The surface this antibody covers is mostly positive and partly greasy. Arginines and a lysine ring it, a small patch of valine, leucine and alanine on helices offers a hydrophobic foothold, and polar loops run along the edges. It belongs to a PASTA domain-containing protein from Lacticaseibacillus, and the sequence shown may be only one domain of it. PASTA domains are best known from bacterial proteins that bind or build the cell wall.

The binder is an antibody Fv, a heavy-chain and a light-chain variable domain. Every structure and every shift in binding described here comes from computation; nothing was measured at the bench. Numbering simply counts along each chain as shown.

Target: MPLVPDLRARPLAEAQLQLKTLGLVGRPIKVTAAVRYANRQPQTVLSMTPPPGQQAKTAAVVKLFYLDAKTLAASQRQAEVLAKKPTATPAHPDLAQKLPAKRHRPQLSEPVKPRELFKS

Starting binder: VH: QVQLQQPGTDLVKPGASVKLSCKASGYTFTLLDIHWVKQRPGQGLEWIGNIDPAPDEINQNEKFKNKATLTVDKSSSTAYMHLSSLTSEDSAVYYCAIELRGLDYWGQGTTLTVSS VL: DIVMTQSQKFMSTSVGDRVSVTCKASQNINNGLAWYQQKPGQSPKALIYSASKRFSGVPDRFTGSGSGTDFTLTISDVQSEDLTEYFCEQQNAISYTFGGGTKLEIK

In the starting model, heavy-chain Asp33, Asp52, Glu57, Glu99 and Arg101 form salt bridges with charged target residues, while heavy-chain Leu32 and Leu100 fill the greasy patch. The light chain contributes less, mainly through Tyr49 and Asn92. This design is the first incumbent, and each mutant is compared with the incumbent of its moment.

The first mutant pairs two heavy-chain changes, L32D and L100A. Leu32 sits against target Val35 and Leu82, and Leu100 against target Ala79, Leu82 and Ala83. Within the binder, the pair sharply decreases the predicted affinity for the target, so the incumbent stays. The model finds no reliable placement for either new side chain. A likely reason is lost greasy contact, since aspartate is charged and alanine is small, but the two effects can't be separated here.

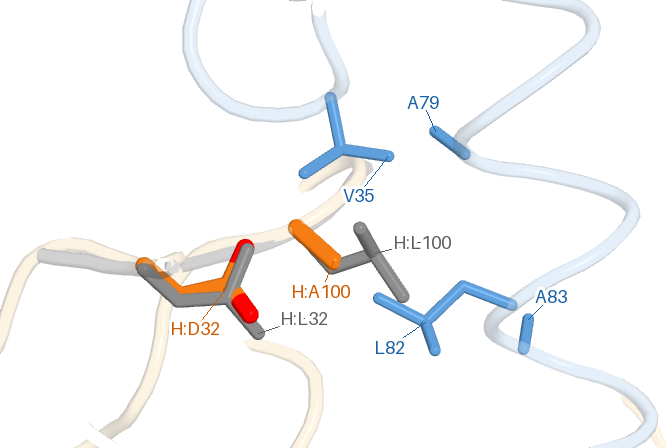
Heavy-chain L32D and L100A beside target Val35, Ala79, Leu82 and Ala83, with the old side chains in gray, the new ones in orange and the target's residues in blue. Here and below, any dashes link polar atoms that lie close in one sampled model; the text follows the consensus of the predictions, so the two can differ.

The next mutant combines heavy-chain T30I and L31D. Thr30 makes a hydrogen bond to target Arg36 through its backbone, and Leu31 rests against target Pro90. The computed verdict on this variant is strongly destabilizing for binding, and the incumbent is kept. Again the new residues have no dependable position. Swapping a greasy leucine for a charged aspartate probably costs the contact with proline, though T30I may share the blame.

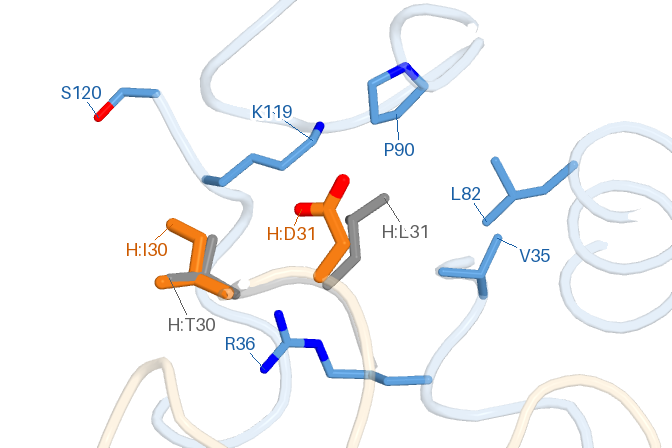
Heavy-chain T30I and L31D near target Val35, Arg36, Leu82 and Pro90.

Heavy-chain G26A and T30V come together in the following mutant. Gly26 only grazes target Pro86 and Thr87, while Thr30 still offers its backbone hydrogen bond to target Arg36. According to the structural model, the pair greatly decreases binding to the target, and neither change is carried forward. The modelled contacts don't explain so large a drop: both changes are small, and the new arrangement is too uncertain to read.

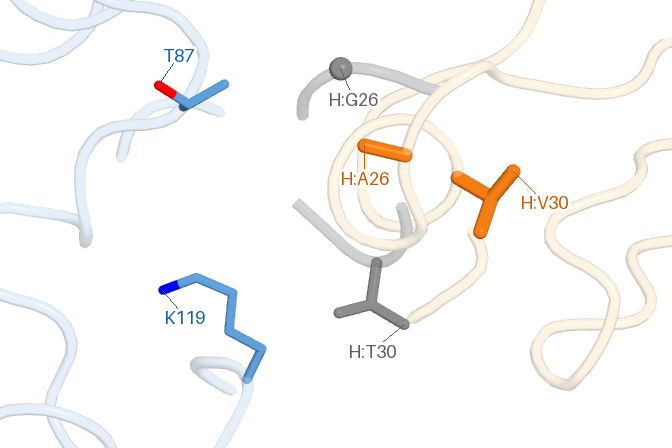
Heavy-chain G26A and T30V near target Thr87 and Lys119.

Heavy-chain L32D returns, now alongside heavy-chain G102V. Leu32 fills the same spot against target Val35 and Leu82, and Gly102 has only a slight contact with target Asn39. Predicted scoring against the target places this mutant below the incumbent, which remains in place. No trustworthy pose emerges for either residue. A charge set into a greasy patch is a plausible cause, and it fits the earlier L32D mutant too, but both times another change came along.

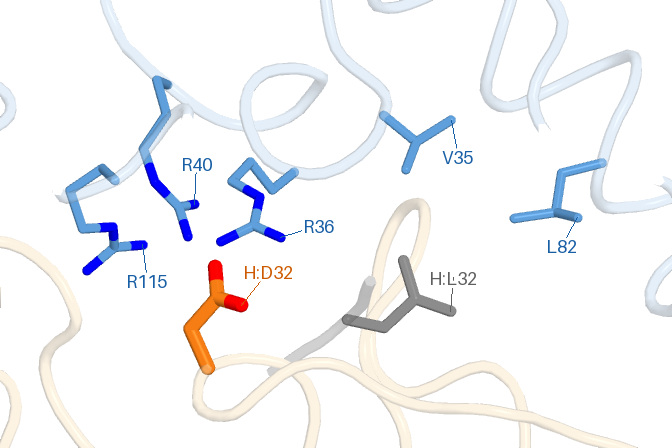
Heavy-chain L32D near target Val35, Arg36, Arg40 and Leu82.

One change on each chain follows: heavy-chain P55Y and light-chain N92D. Pro55 has no lasting contact with the target, whereas Asn92 hydrogen-bonds to target Gln41. Within the binder, the two changes together strongly decrease the predicted affinity for the target, and the incumbent holds. The position of the new side chains is unclear, and the contacts give no firm reason, since aspartate could in principle still hydrogen-bond to a glutamine.

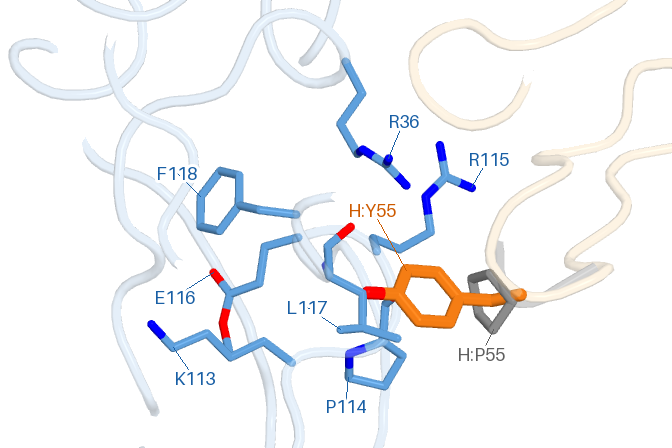
Heavy-chain P55Y near target Arg36, Arg115, Glu116 and Leu117.

Heavy-chain D33E is tried on its own. Asp33 forms a salt bridge with target Arg40. The predicted verdict is roughly neutral for binding, and the incumbent is retained. Glu33 keeps the salt bridge, while the binder shifts a little and heavy-chain Leu32 loses its contact with target Val35. The likely reason for so little change is that glutamate carries the same negative charge on a slightly longer arm.

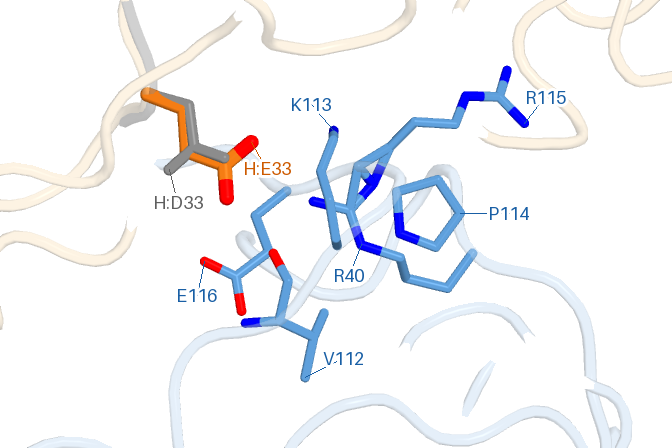
Heavy-chain D33E near target Arg40, Lys113 and Arg115.

Light-chain Y96R is also a single change. Tyr96 makes only light contact with target Asn39 and Arg40. According to the structural model, Y96R increases predicted binding by a large margin, and the mutant becomes the incumbent. What the pose shows is puzzling. Arg96 lies near target Arg40, where like charges should repel. Elsewhere, light-chain Asn31 gains a hydrogen bond to target Gln41, and heavy-chain Leu32 again loses target Val35. Those contacts don't account for the size of the gain.

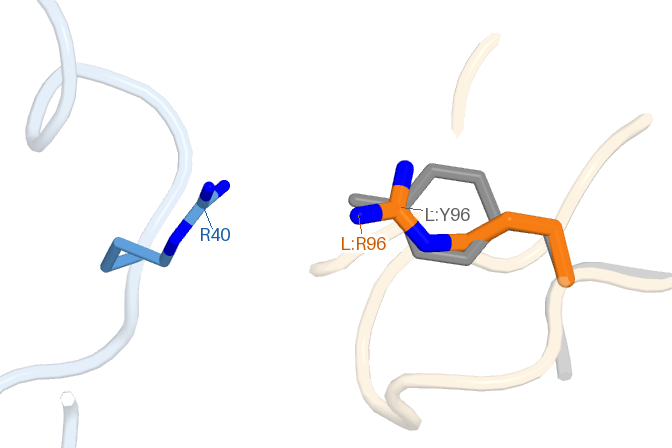
Light-chain Y96R near target Arg40.

On this new incumbent, heavy-chain D52N and L100V are made together. Asp52 now forms salt bridges with target Arg36 and Lys102, and Leu100 sits against target Ala79 and Ala83. Predicted scoring against the target places the mutant below the incumbent, so both changes are dropped. Asn52 keeps a hydrogen bond and side-chain contact with Arg36, Val100 touches Ala79 and Leu82, and the binder settles in a different pose. Losing a negative charge that faces two positive residues may explain the drop, though L100V could contribute.

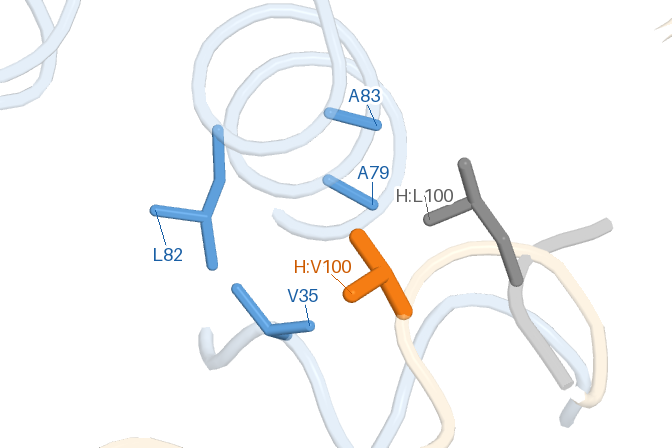
Heavy-chain L100V near target Val35, Ala79, Leu82 and Ala83.

Heavy-chain Y27F and E99Y form the next pair. Tyr27 rests against target Pro86, and Glu99 hydrogen-bonds to target Asn39. Within the binder, these changes strongly decrease the predicted affinity for the target, and the incumbent is unchanged. The model can't place the new side chains with any certainty. Phenylalanine keeps the aromatic ring, so the more suspect change is E99Y, which removes a negative charge from a positive neighborhood. That remains an inference, because neither was tested alone.

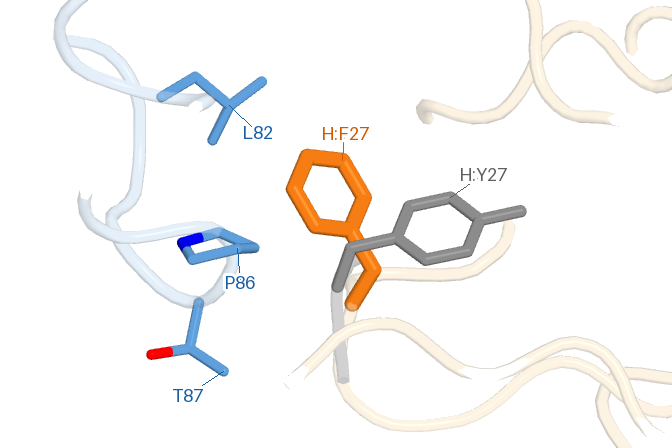
Heavy-chain Y27F near target Leu82, Pro86 and Thr87.

Light-chain A93S and R96W are combined next. Ala93 brushes target Ala9, and Arg96 is the residue sitting near target Arg40. The predicted verdict is stabilizing for binding, and the pair is carried forward in a new incumbent. Ser93 touches Ala9 as lightly as before, and Trp96 makes only slight contact with target Asn39. Heavy-chain Asp33 gains a salt bridge with target Arg36, while heavy-chain Arg101 loses its backbone hydrogen bond to Asn39. Relief from like-charge repulsion is tempting as an explanation, but arginine had outranked the neutral tyrosine here, so charge alone can't be the answer.

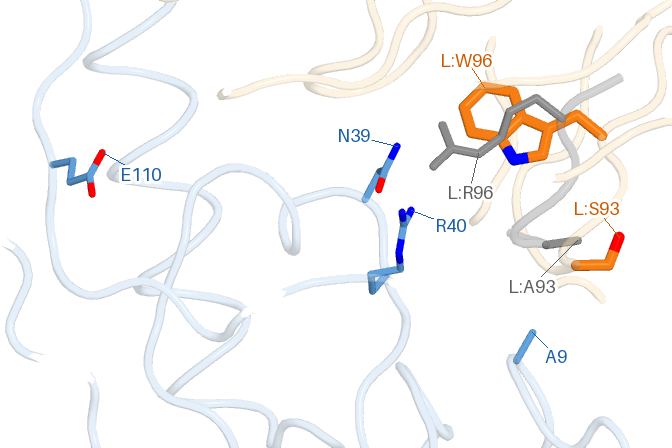
Light-chain A93S and R96W near target Ala9, Asn39 and Arg40.

The next mutant joins heavy-chain N59W to light-chain N92H. Asn59 hydrogen-bonds to target Arg8, and Asn92 now has only light contact with target Ala9 and Gln41. According to the structural model, the pair leaves predicted binding about where it was, and the incumbent stays. Trp59 lies against Arg8 and His92 against Gln41. Heavy-chain Asp33, Ile58 and Leu100 gain polar contacts, while light-chain Asn30, Asn31 and Ile94 lose theirs with Gln41 or Arg8. Gains and losses probably offset each other.

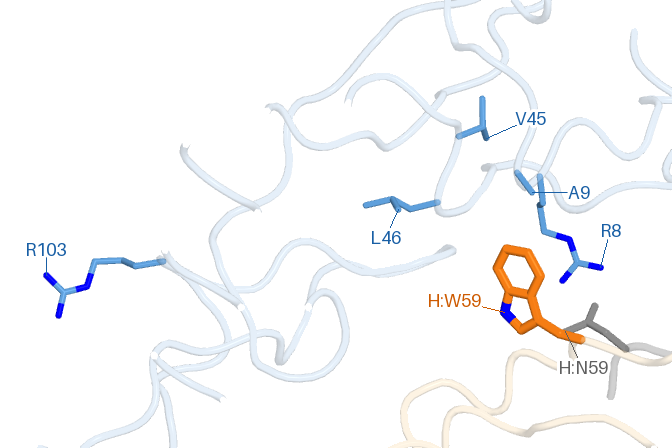
Heavy-chain N59W near target Arg8, Ala9 and Arg103.

Light-chain F55L and N92R arrive together. Phe55 has no steady contact with the target, and Asn92 touches target Ala9 and Gln41 only lightly. Predicted scoring against the target places this mutant above the incumbent, and it takes over that role. Leu55 still makes no steady contact. The side chain of Arg92 hydrogen-bonds to the backbone of Ala9 and lies along Gln41. Light-chain Asn30 now hydrogen-bonds to Gln41, light-chain Lys53 meets target Gln76, and heavy-chain Arg101 regains its backbone bond to Asn39. Arginine's longer polar side chain is a plausible source of the gain, though F55L can't be ruled out.

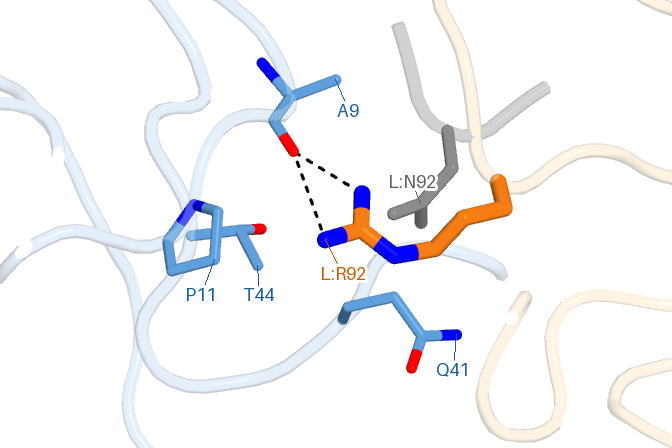
Light-chain N92R near target Ala9, Pro11, Gln41 and Thr44.

Heavy-chain D56Y stands alone. Asp56 has no steady contact with the target. Within the binder, this change leaves the predicted affinity for the target about the same, and the incumbent is kept. Tyr56 does find target Leu108 as the pose shifts. A large aromatic side chain can reach a greasy neighbor, but here the extra contact apparently adds little.

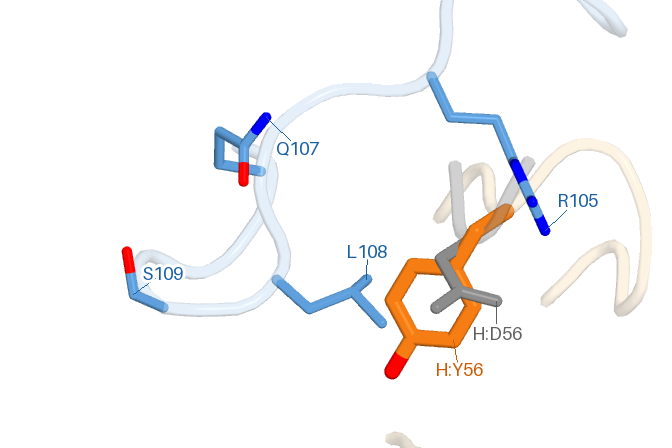
Heavy-chain D56Y near target Arg105, Gln107 and Leu108.

Heavy-chain A54G and G102K are made together. Ala54 has no steady contact with the target, and Gly102 only skims target Asn39. The predicted verdict is strongly destabilizing for binding, and neither change is kept. The model offers no secure position for Gly54 or Lys102. Crowding is one possible reason, since Gly102 has no side chain and both valine and lysine there came with losses, each beside another change.

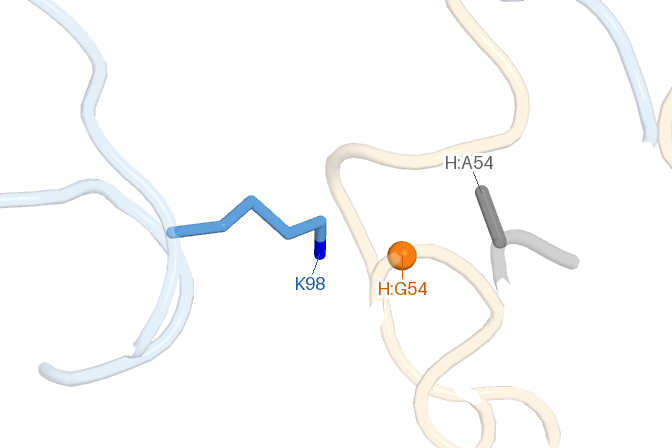
Heavy-chain A54G near target Lys98.

The best design overall is therefore the mutant that brought in F55L and N92R. It differs from the start only in the light chain, at Leu55, Arg92, Ser93 and Trp96, and is predicted to bind far better than the starting design.

Best design: VH: QVQLQQPGTDLVKPGASVKLSCKASGYTFTLLDIHWVKQRPGQGLEWIGNIDPAPDEINQNEKFKNKATLTVDKSSSTAYMHLSSLTSEDSAVYYCAIELRGLDYWGQGTTLTVSS VL: DIVMTQSQKFMSTSVGDRVSVTCKASQNINNGLAWYQQKPGQSPKALIYSASKRLSGVPDRFTGSGSGTDFTLTISDVQSEDLTEYFCEQQRSISWTFGGGTKLEIK

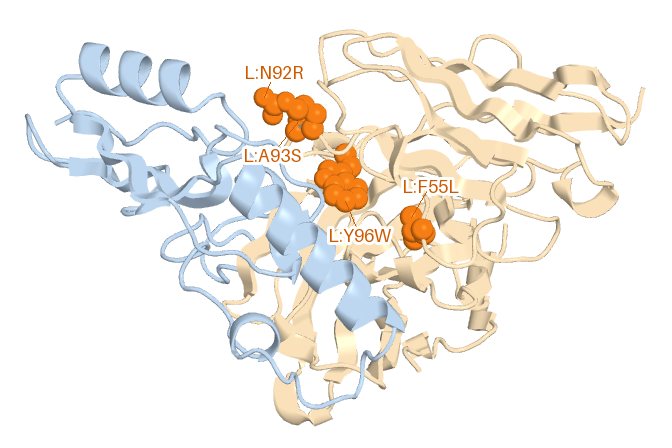
The whole final complex, with the target in pale blue, the binder in pale orange and the side chains that differ from the start as orange spheres.

What this target wants, as far as the predictions go, is negative charge from the heavy chain. Asp33 and Asp52 face target Arg36 and Lys102, and Glu99 meets Asn39 and Arg40. Position 33 tolerates glutamate, so the charge seems to matter more there than the exact length. Neutral replacements at 52 and 99 came with losses, though always in company.

The predictions also favor greasy side chains at heavy-chain 31, 32 and 100, beside the target's hydrophobic patch. Aspartate at 31 or 32, or a smaller residue at 100, is best avoided, with the caution that none was tested alone. Glycine is the safer choice at heavy-chain 102.

On the light chain, a long polar side chain suits position 92, where arginine reaches the loop around Ala9 and Gln41, while Asn30 and Asn31 add hydrogen bonds to Gln41. Position 96 favors arginine over tyrosine, and tryptophan, tested together with A93S, looks better still. The contacts don't say why, so that preference is better treated as an observation than as a rule.